Client: The target is an HTH cro/C1-type domain-containing protein.

Target sequence: MTLSIDARALVIESIQDGLAQGTLEIGEAVRRLRVEVTGLHQSQFAKMCKISVRTLVHIEHGEGNQTLKSLNSVFRPFGLKMGVVRIRRDFS

Starting nanobody, numbered sequentially along its chain: EVQLVESGGGLVQPGRSLTLSCAASGFTVLFNVMGWYRQAPGKQRELVAAILFTAIDYADSVKGRFTISRDNAKNSIYLQMNSLRPEDTALYYCAARGILGKEYYWGQGTQVTVSS

Structure prediction before any mutation:
Amino acid sequence: MTLSIDARALVIESIQDGLAQGTLEIGEAVRRLRVEVTGLHQSQFAKMCKISVRTLVHIEHGEGNQTLKSLNSVFRPFGLKMGVVRIRRDFS
Amino acid sequence: EVQLVESGGGLVQPGRSLTLSCAASGFTVLFNVMGWYRQAPGKQRELVAAILFTAIDYADSVKGRFTISRDNAKNSIYLQMNSLRPEDTALYYCAARGILGKEYYWGQGTQVTVSS
Repeated sequence: MTLSIDARALVIESIQDGLAQGTLEIGEAVRRLRVEVTGLHQSQFAKMCKISVRTLVHIEHGEGNQTLKSLNSVFRPFGLKMGVVRIRRDFS
Repeated sequence: EVQLVESGGGLVQPGRSLTLSCAASGFTVLFNVMGWYRQAPGKQRELVAAILFTAIDYADSVKGRFTISRDNAKNSIYLQMNSLRPEDTALYYCAARGILGKEYYWGQGTQVTVSS
């Protein structure tokens, strides 16, 4: 699949929205950024992010024990970083 | 400081080739939209080619003749211009913007002249 440069920017915005709304899991968001935005194989993407392929695979599969630093490393190329959003509920 | 330095322009006969280079500093070319624009006298600056990650866009007028490329180790982009025509004559600019940014950074330009 070959998306134009502008179309890829829209995909980044859509992924950011899904993360902010809690409807998109972090691992899937990273996989989509890699596949749909960069088009890179996992080995190439990991090199770009300066993390190991094993770390990237764990991140994409949602396997827990990843640091905030490693998560920010995969989001930084897209102008994104980990942050907090409001909990969407009236009362607890 | 963000800098873009073009080189490789010159005077060539129609049908010949040139390679333009753009060395970037102050940011990483891989993470940004990089491109070549050109401006002929009396005309508006127009996109020639752009690259972001694996995505490449070309103006219709140069498809099949020009190739944009990136060397991440040298933090540089290139434009291979084959089968040059007189209408390719222009001042060629290297340009950069963030993926979601609207502001471009521009080089000084390098002149390409194609005359018979």

Consultant: All structures and binding effects here are computed estimates that only experiments could confirm.

Client: The first step changes the binder's F to L at position 31 and D to R at position 57. What happens?

Consultant: A large predicted loss. Originally, F31 in CDR1 rests against target M48 and P77, while D57 in CDR2 hydrogen-bonds to the backbone of target I5. The variant has no reliable placement, and neither change can be blamed alone.

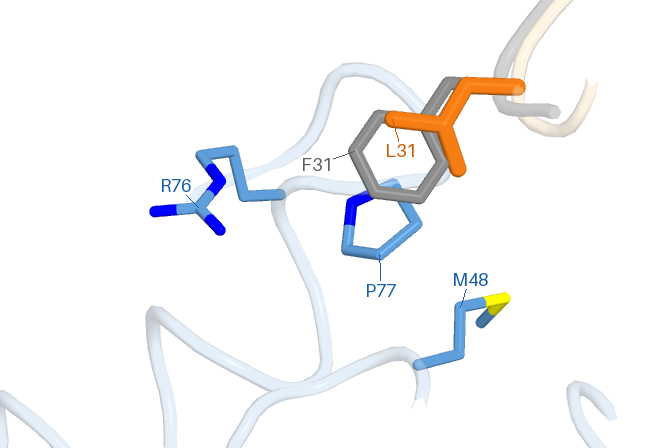
F to L at position 31 near target M48 and P77, with the old side chain gray, the new one orange and target residues blue. Here and below, any dashes link polar atoms that lie close in one sampled model; the discussion ignores those that don't recur across predictions.

Client: What about A to Q at position 55?

Consultant: That gives a predicted loss. The small A55 in CDR2 touches target R8; glutamine hydrogen-bonds to target S4 and R8 and also reaches I5. These added contacts leave the loss unexplained.

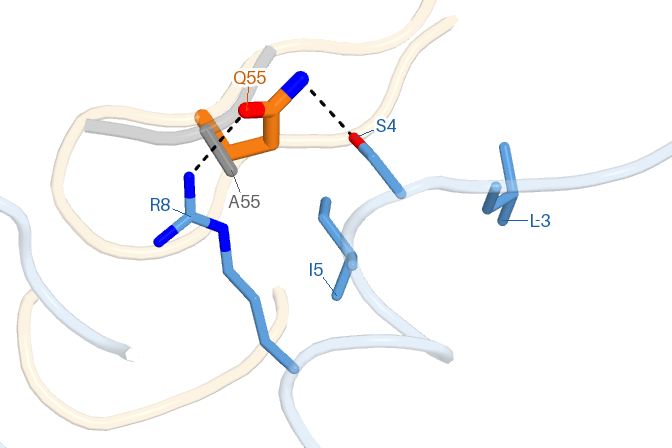
A to Q at position 55, beside target S4, I5 and R8.

Client: And I to V at position 51 with A to K at position 55?

Consultant: Also a predicted loss. Either residue at 51 only grazes target I5, while K55 trades contact with target R8 for I5. A positive charge may be unwelcome near that arginine.

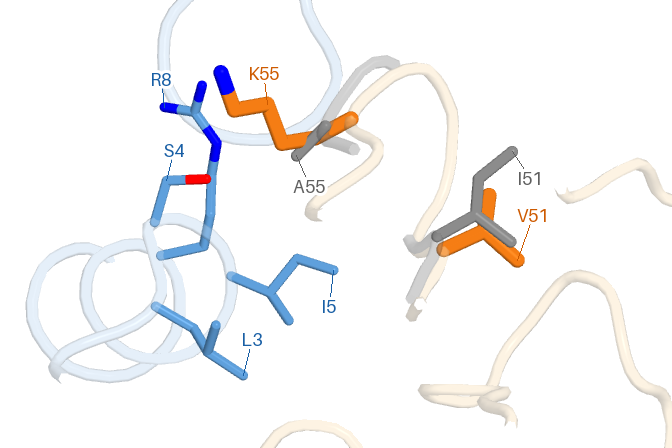
A to K at position 55 and I to V at position 51, with target I5 and R8.

Client: What does I to V at position 51 do alone?

Consultant: Predicted binding is essentially unchanged. Valine remains marginal to target I5, though binder I99 loses touch with target A9. This points to lysine as the previous step's problem. The starting design remains the running best.

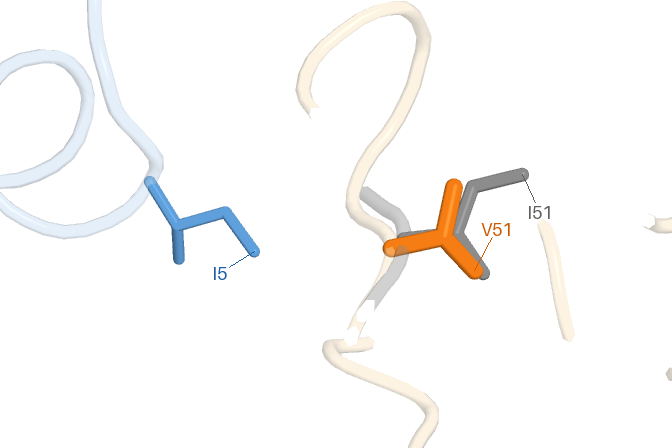
I to V at position 51, next to target I5.

Client: Next come F to T at position 31 and D to E at position 57.

Consultant: Together they bring a predicted gain, and both enter the running best. T31 keeps the contacts with target M48 and P77, so these need no aromatic ring. E57 retains the hydrogen bond to target I5's backbone and also meets S4, plausibly through its extra length. Either change could be responsible.

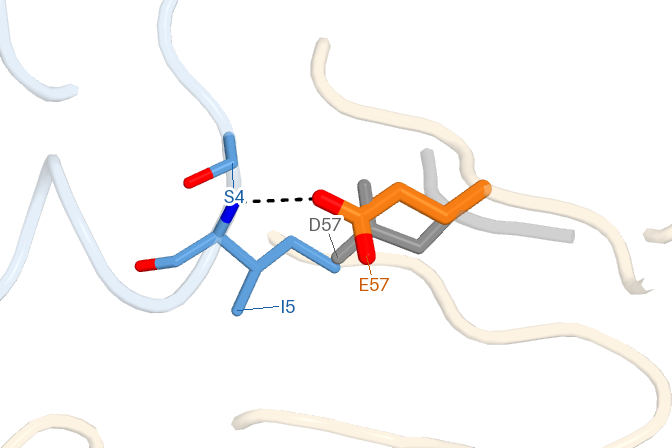
D to E at position 57, with target S4 and I5.

Client: How does F to V at position 53 fare on that design?

Consultant: The predicted loss is large. F53 in CDR2 lies against target V37, T38, M48 and F78. With valine the binder shifts, and V53 meets target M48, P77 and F78, while binder T54 loses its backbone hydrogen bond to target T38. With these neighbors, the ring may hold the loop in place.

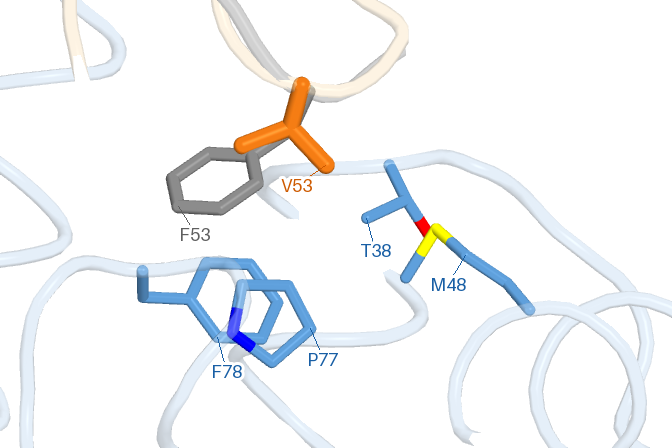
F to V at position 53 near target M48, P77 and F78, with the old binder laid onto the new pose.

Client: What about L to Y at position 52 with F to E at position 53?

Consultant: Another large predicted loss. L52 normally touches target I5, and F53 a mostly nonpolar patch. Burying a carboxylate there could be costly, but there is no trustworthy structure, and tyrosine may contribute.

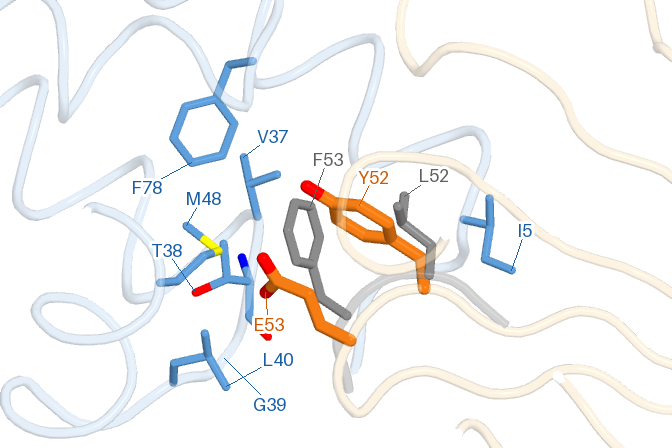
L to Y at position 52 and F to E at position 53, overlaid on the earlier pose near target I5, T38 and M48.

Client: And T to L at position 31 with L to W at position 52?

Consultant: The prediction stays about level, so neither is kept. W52 reaches beyond target I5 to R8, V37 and F78. However, L31 gives up target M48, binder F53 loses target V37 and F78, and binder T54 loses its backbone bond to target T38. The bulky indole may win contacts at its neighbors' expense.

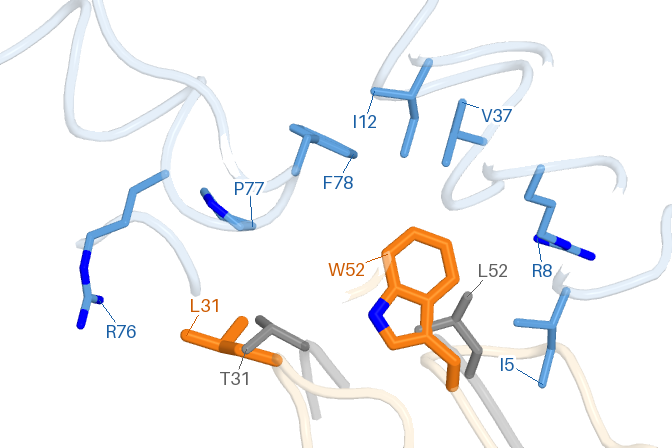
L to W at position 52 and T to L at position 31, with target I5, V37, P77 and F78.

Client: The next step is T to S at position 31 with F to Y at position 53.

Consultant: It comes out as a predicted loss. S31, lacking threonine's methyl, keeps target P77 but loses M48. Y53 preserves the ring contacts and hydrogen-bonds to target P77's backbone, yet binder T54 loses its backbone bond to target T38 and its contact with L40. The new bond apparently fails to compensate.

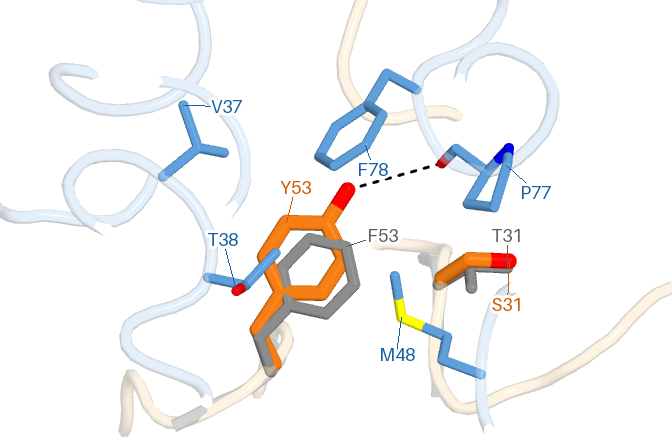
F to Y at position 53 and T to S at position 31, with target T38, M48 and P77.

Client: What follows from L to R at position 52 and F to G at position 53?

Consultant: A large predicted loss, with no dependable binding arrangement. The pair replaces target I5's nonpolar partner with a charged one and removes the ring beside target M48, which probably leaves too little hydrophobic contact.

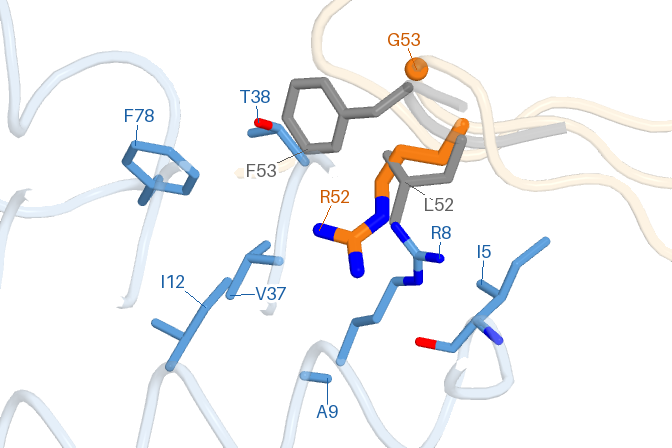
L to R at position 52 and F to G at position 53, overlaid on the earlier pose near target I5, R8 and V37.

Client: How about A to L at position 50 with L to F at position 52?

Consultant: This pair yields a predicted gain and joins the running best. A50 scarcely reaches target I5, whereas L50 sits against it. F52 keeps target I5 and adds R8 and V37, while binder F53 trades target V37 for L40. Fuller hydrophobic enclosure of I5 is a plausible reason.

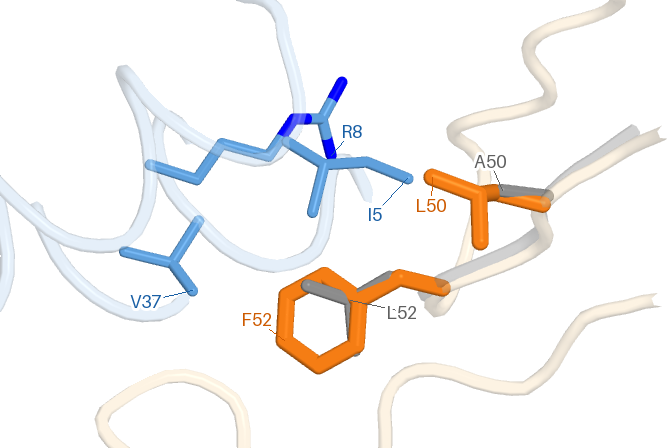
A to L at position 50 and L to F at position 52, with target I5, R8 and V37.

Client: And I to S at position 99?

Consultant: The result is a predicted loss. I99 in CDR3 nestles against A9 and I12 on a target helix. Serine instead hydrogen-bonds to the backbone of target F78, seemingly a poor exchange for that nonpolar packing.

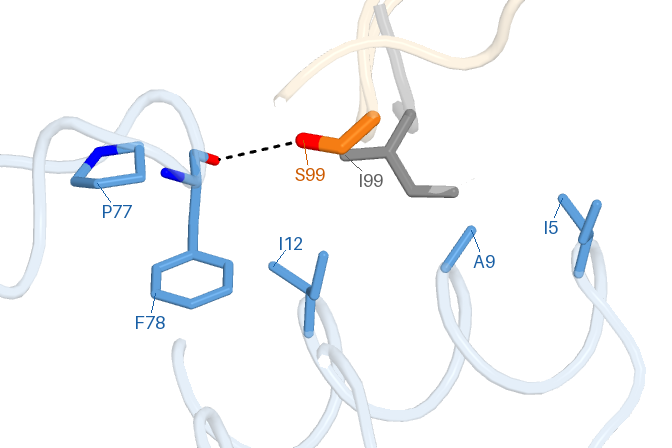
I to S at position 99, with target A9, I12 and F78.

Client: What about F to L at position 52 with I to K at position 56?

Consultant: They produce a predicted loss. L52 holds target I5 but lets go of R8 and V37, and neither residue at 56 makes lasting target contact. The missing ring is the likelier cause, though lysine's effect is not separated.

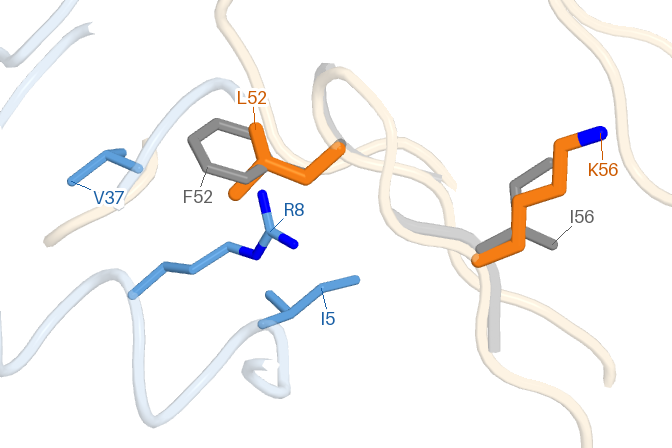
F to L at position 52 and I to K at position 56, with target I5, R8 and V37.

Client: What does F to V at position 53 do on the current running best?

Consultant: Here it is a predicted gain, and it is kept. V53 retains target T38 and L40 and releases M48, while binder E57 regains target S4 and binder I99 regains target F78. The same change causes a large predicted loss without L50 and F52. Perhaps that pair now anchors the loop, letting a smaller neighbor settle better.

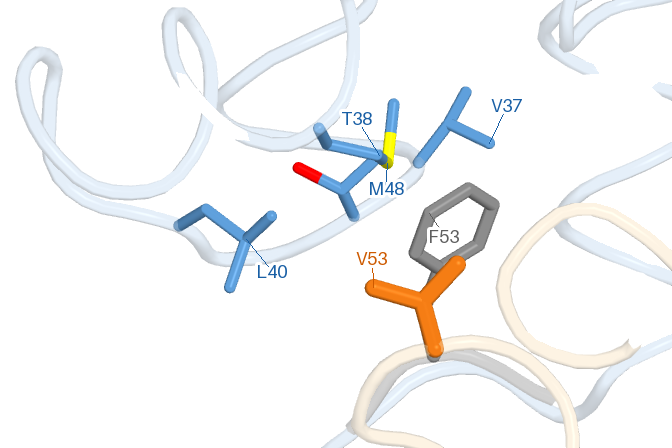
F to V at position 53, with target T38, L40 and M48.

Client: Next are L to F at position 30 and A to D at position 55.

Consultant: That step brings a large predicted loss. L30 in CDR1 contacts target M48, and A55 fits against target I5 and R8. Extra bulk or a partly buried charge could interfere, but the variant's placement is too uncertain to tell.

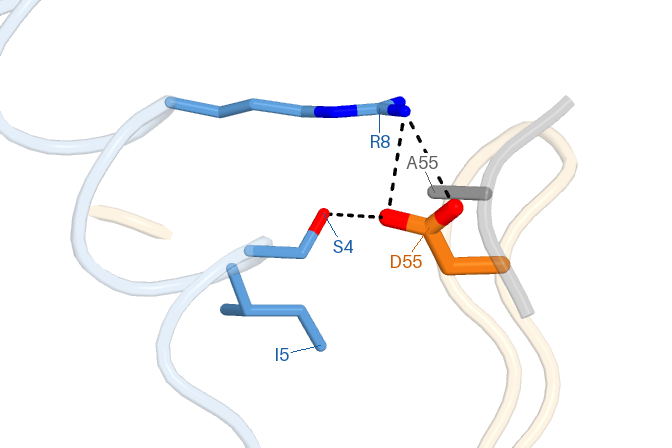
A to D at position 55, with target S4, I5 and R8.

Client: And F to V at position 52 with I to L at position 99?

Consultant: Again the predicted loss is large, and no convincing complex emerges. F52 covers target I5 and V37, and I99 meets target A9, I12 and F78. Both replacements are hydrophobic, so size or shape probably matters too.

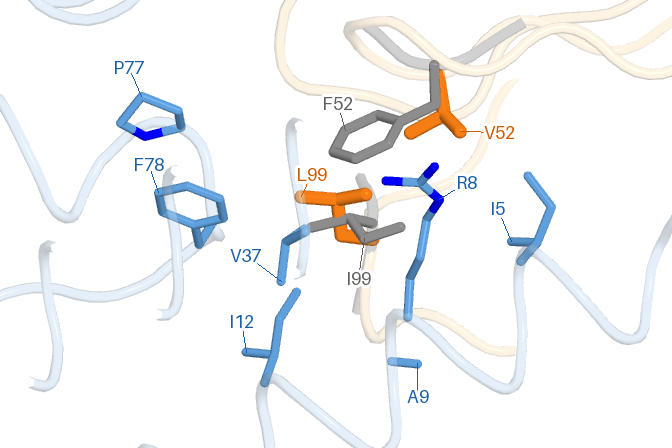
F to V at position 52 and I to L at position 99, with target I5, I12, V37 and F78.

Client: Which design is best overall?

Consultant: The one carrying T31, L50, F52, V53 and E57, a large predicted gain over the start, with a confidently modelled interface.

Its sequence: EVQLVESGGGLVQPGRSLTLSCAASGFTVLTNVMGWYRQAPGKQRELVALIFVTAIEYADSVKGRFTISRDNAKNSIYLQMNSLRPEDTALYYCAARGILGKEYYWGQGTQVTVSS

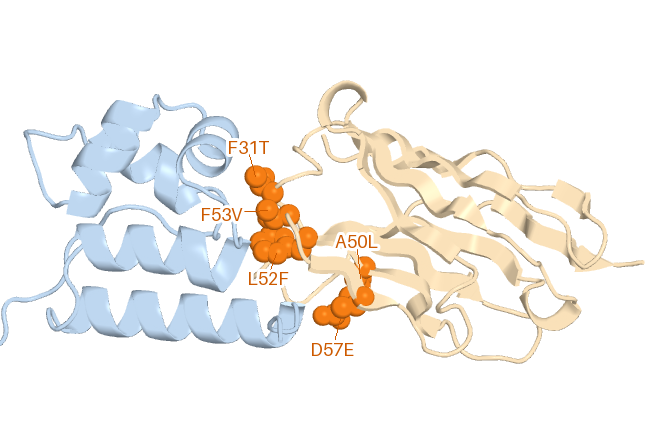
The whole final complex, with the target pale blue, the binder pale orange and side chains that differ from the start as orange spheres.

Client: So what does this target want from a binder?

Consultant: The predictions favor hydrophobic cover for target I5, supplied by binder V33, L50 and an aromatic F52. With that pair at 50 and 52, compact V53 suits target T38 and L40; without it, phenylalanine does better. Nonpolar binder I99 and L100 cover target A9 and I12, while binder L30 and T31 meet target M48.

The modelled polar links are hydrogen bonds from binder T54 and acidic E57 to the backbones of target T38 and I5, respectively, and a salt bridge from binder R97 to target D6. Positions 33, 54, 97 and 100 are never varied, so their preferences remain open.

The predictions also favor keeping alanine at 55 and avoiding serine at 99. Shrinking 52, or adding charge at 52 or 53, looks unfavorable, though only paired changes show this. Extra hydrogen bonds alone do not assure a predicted gain, and each side chain is best judged alongside its neighbors.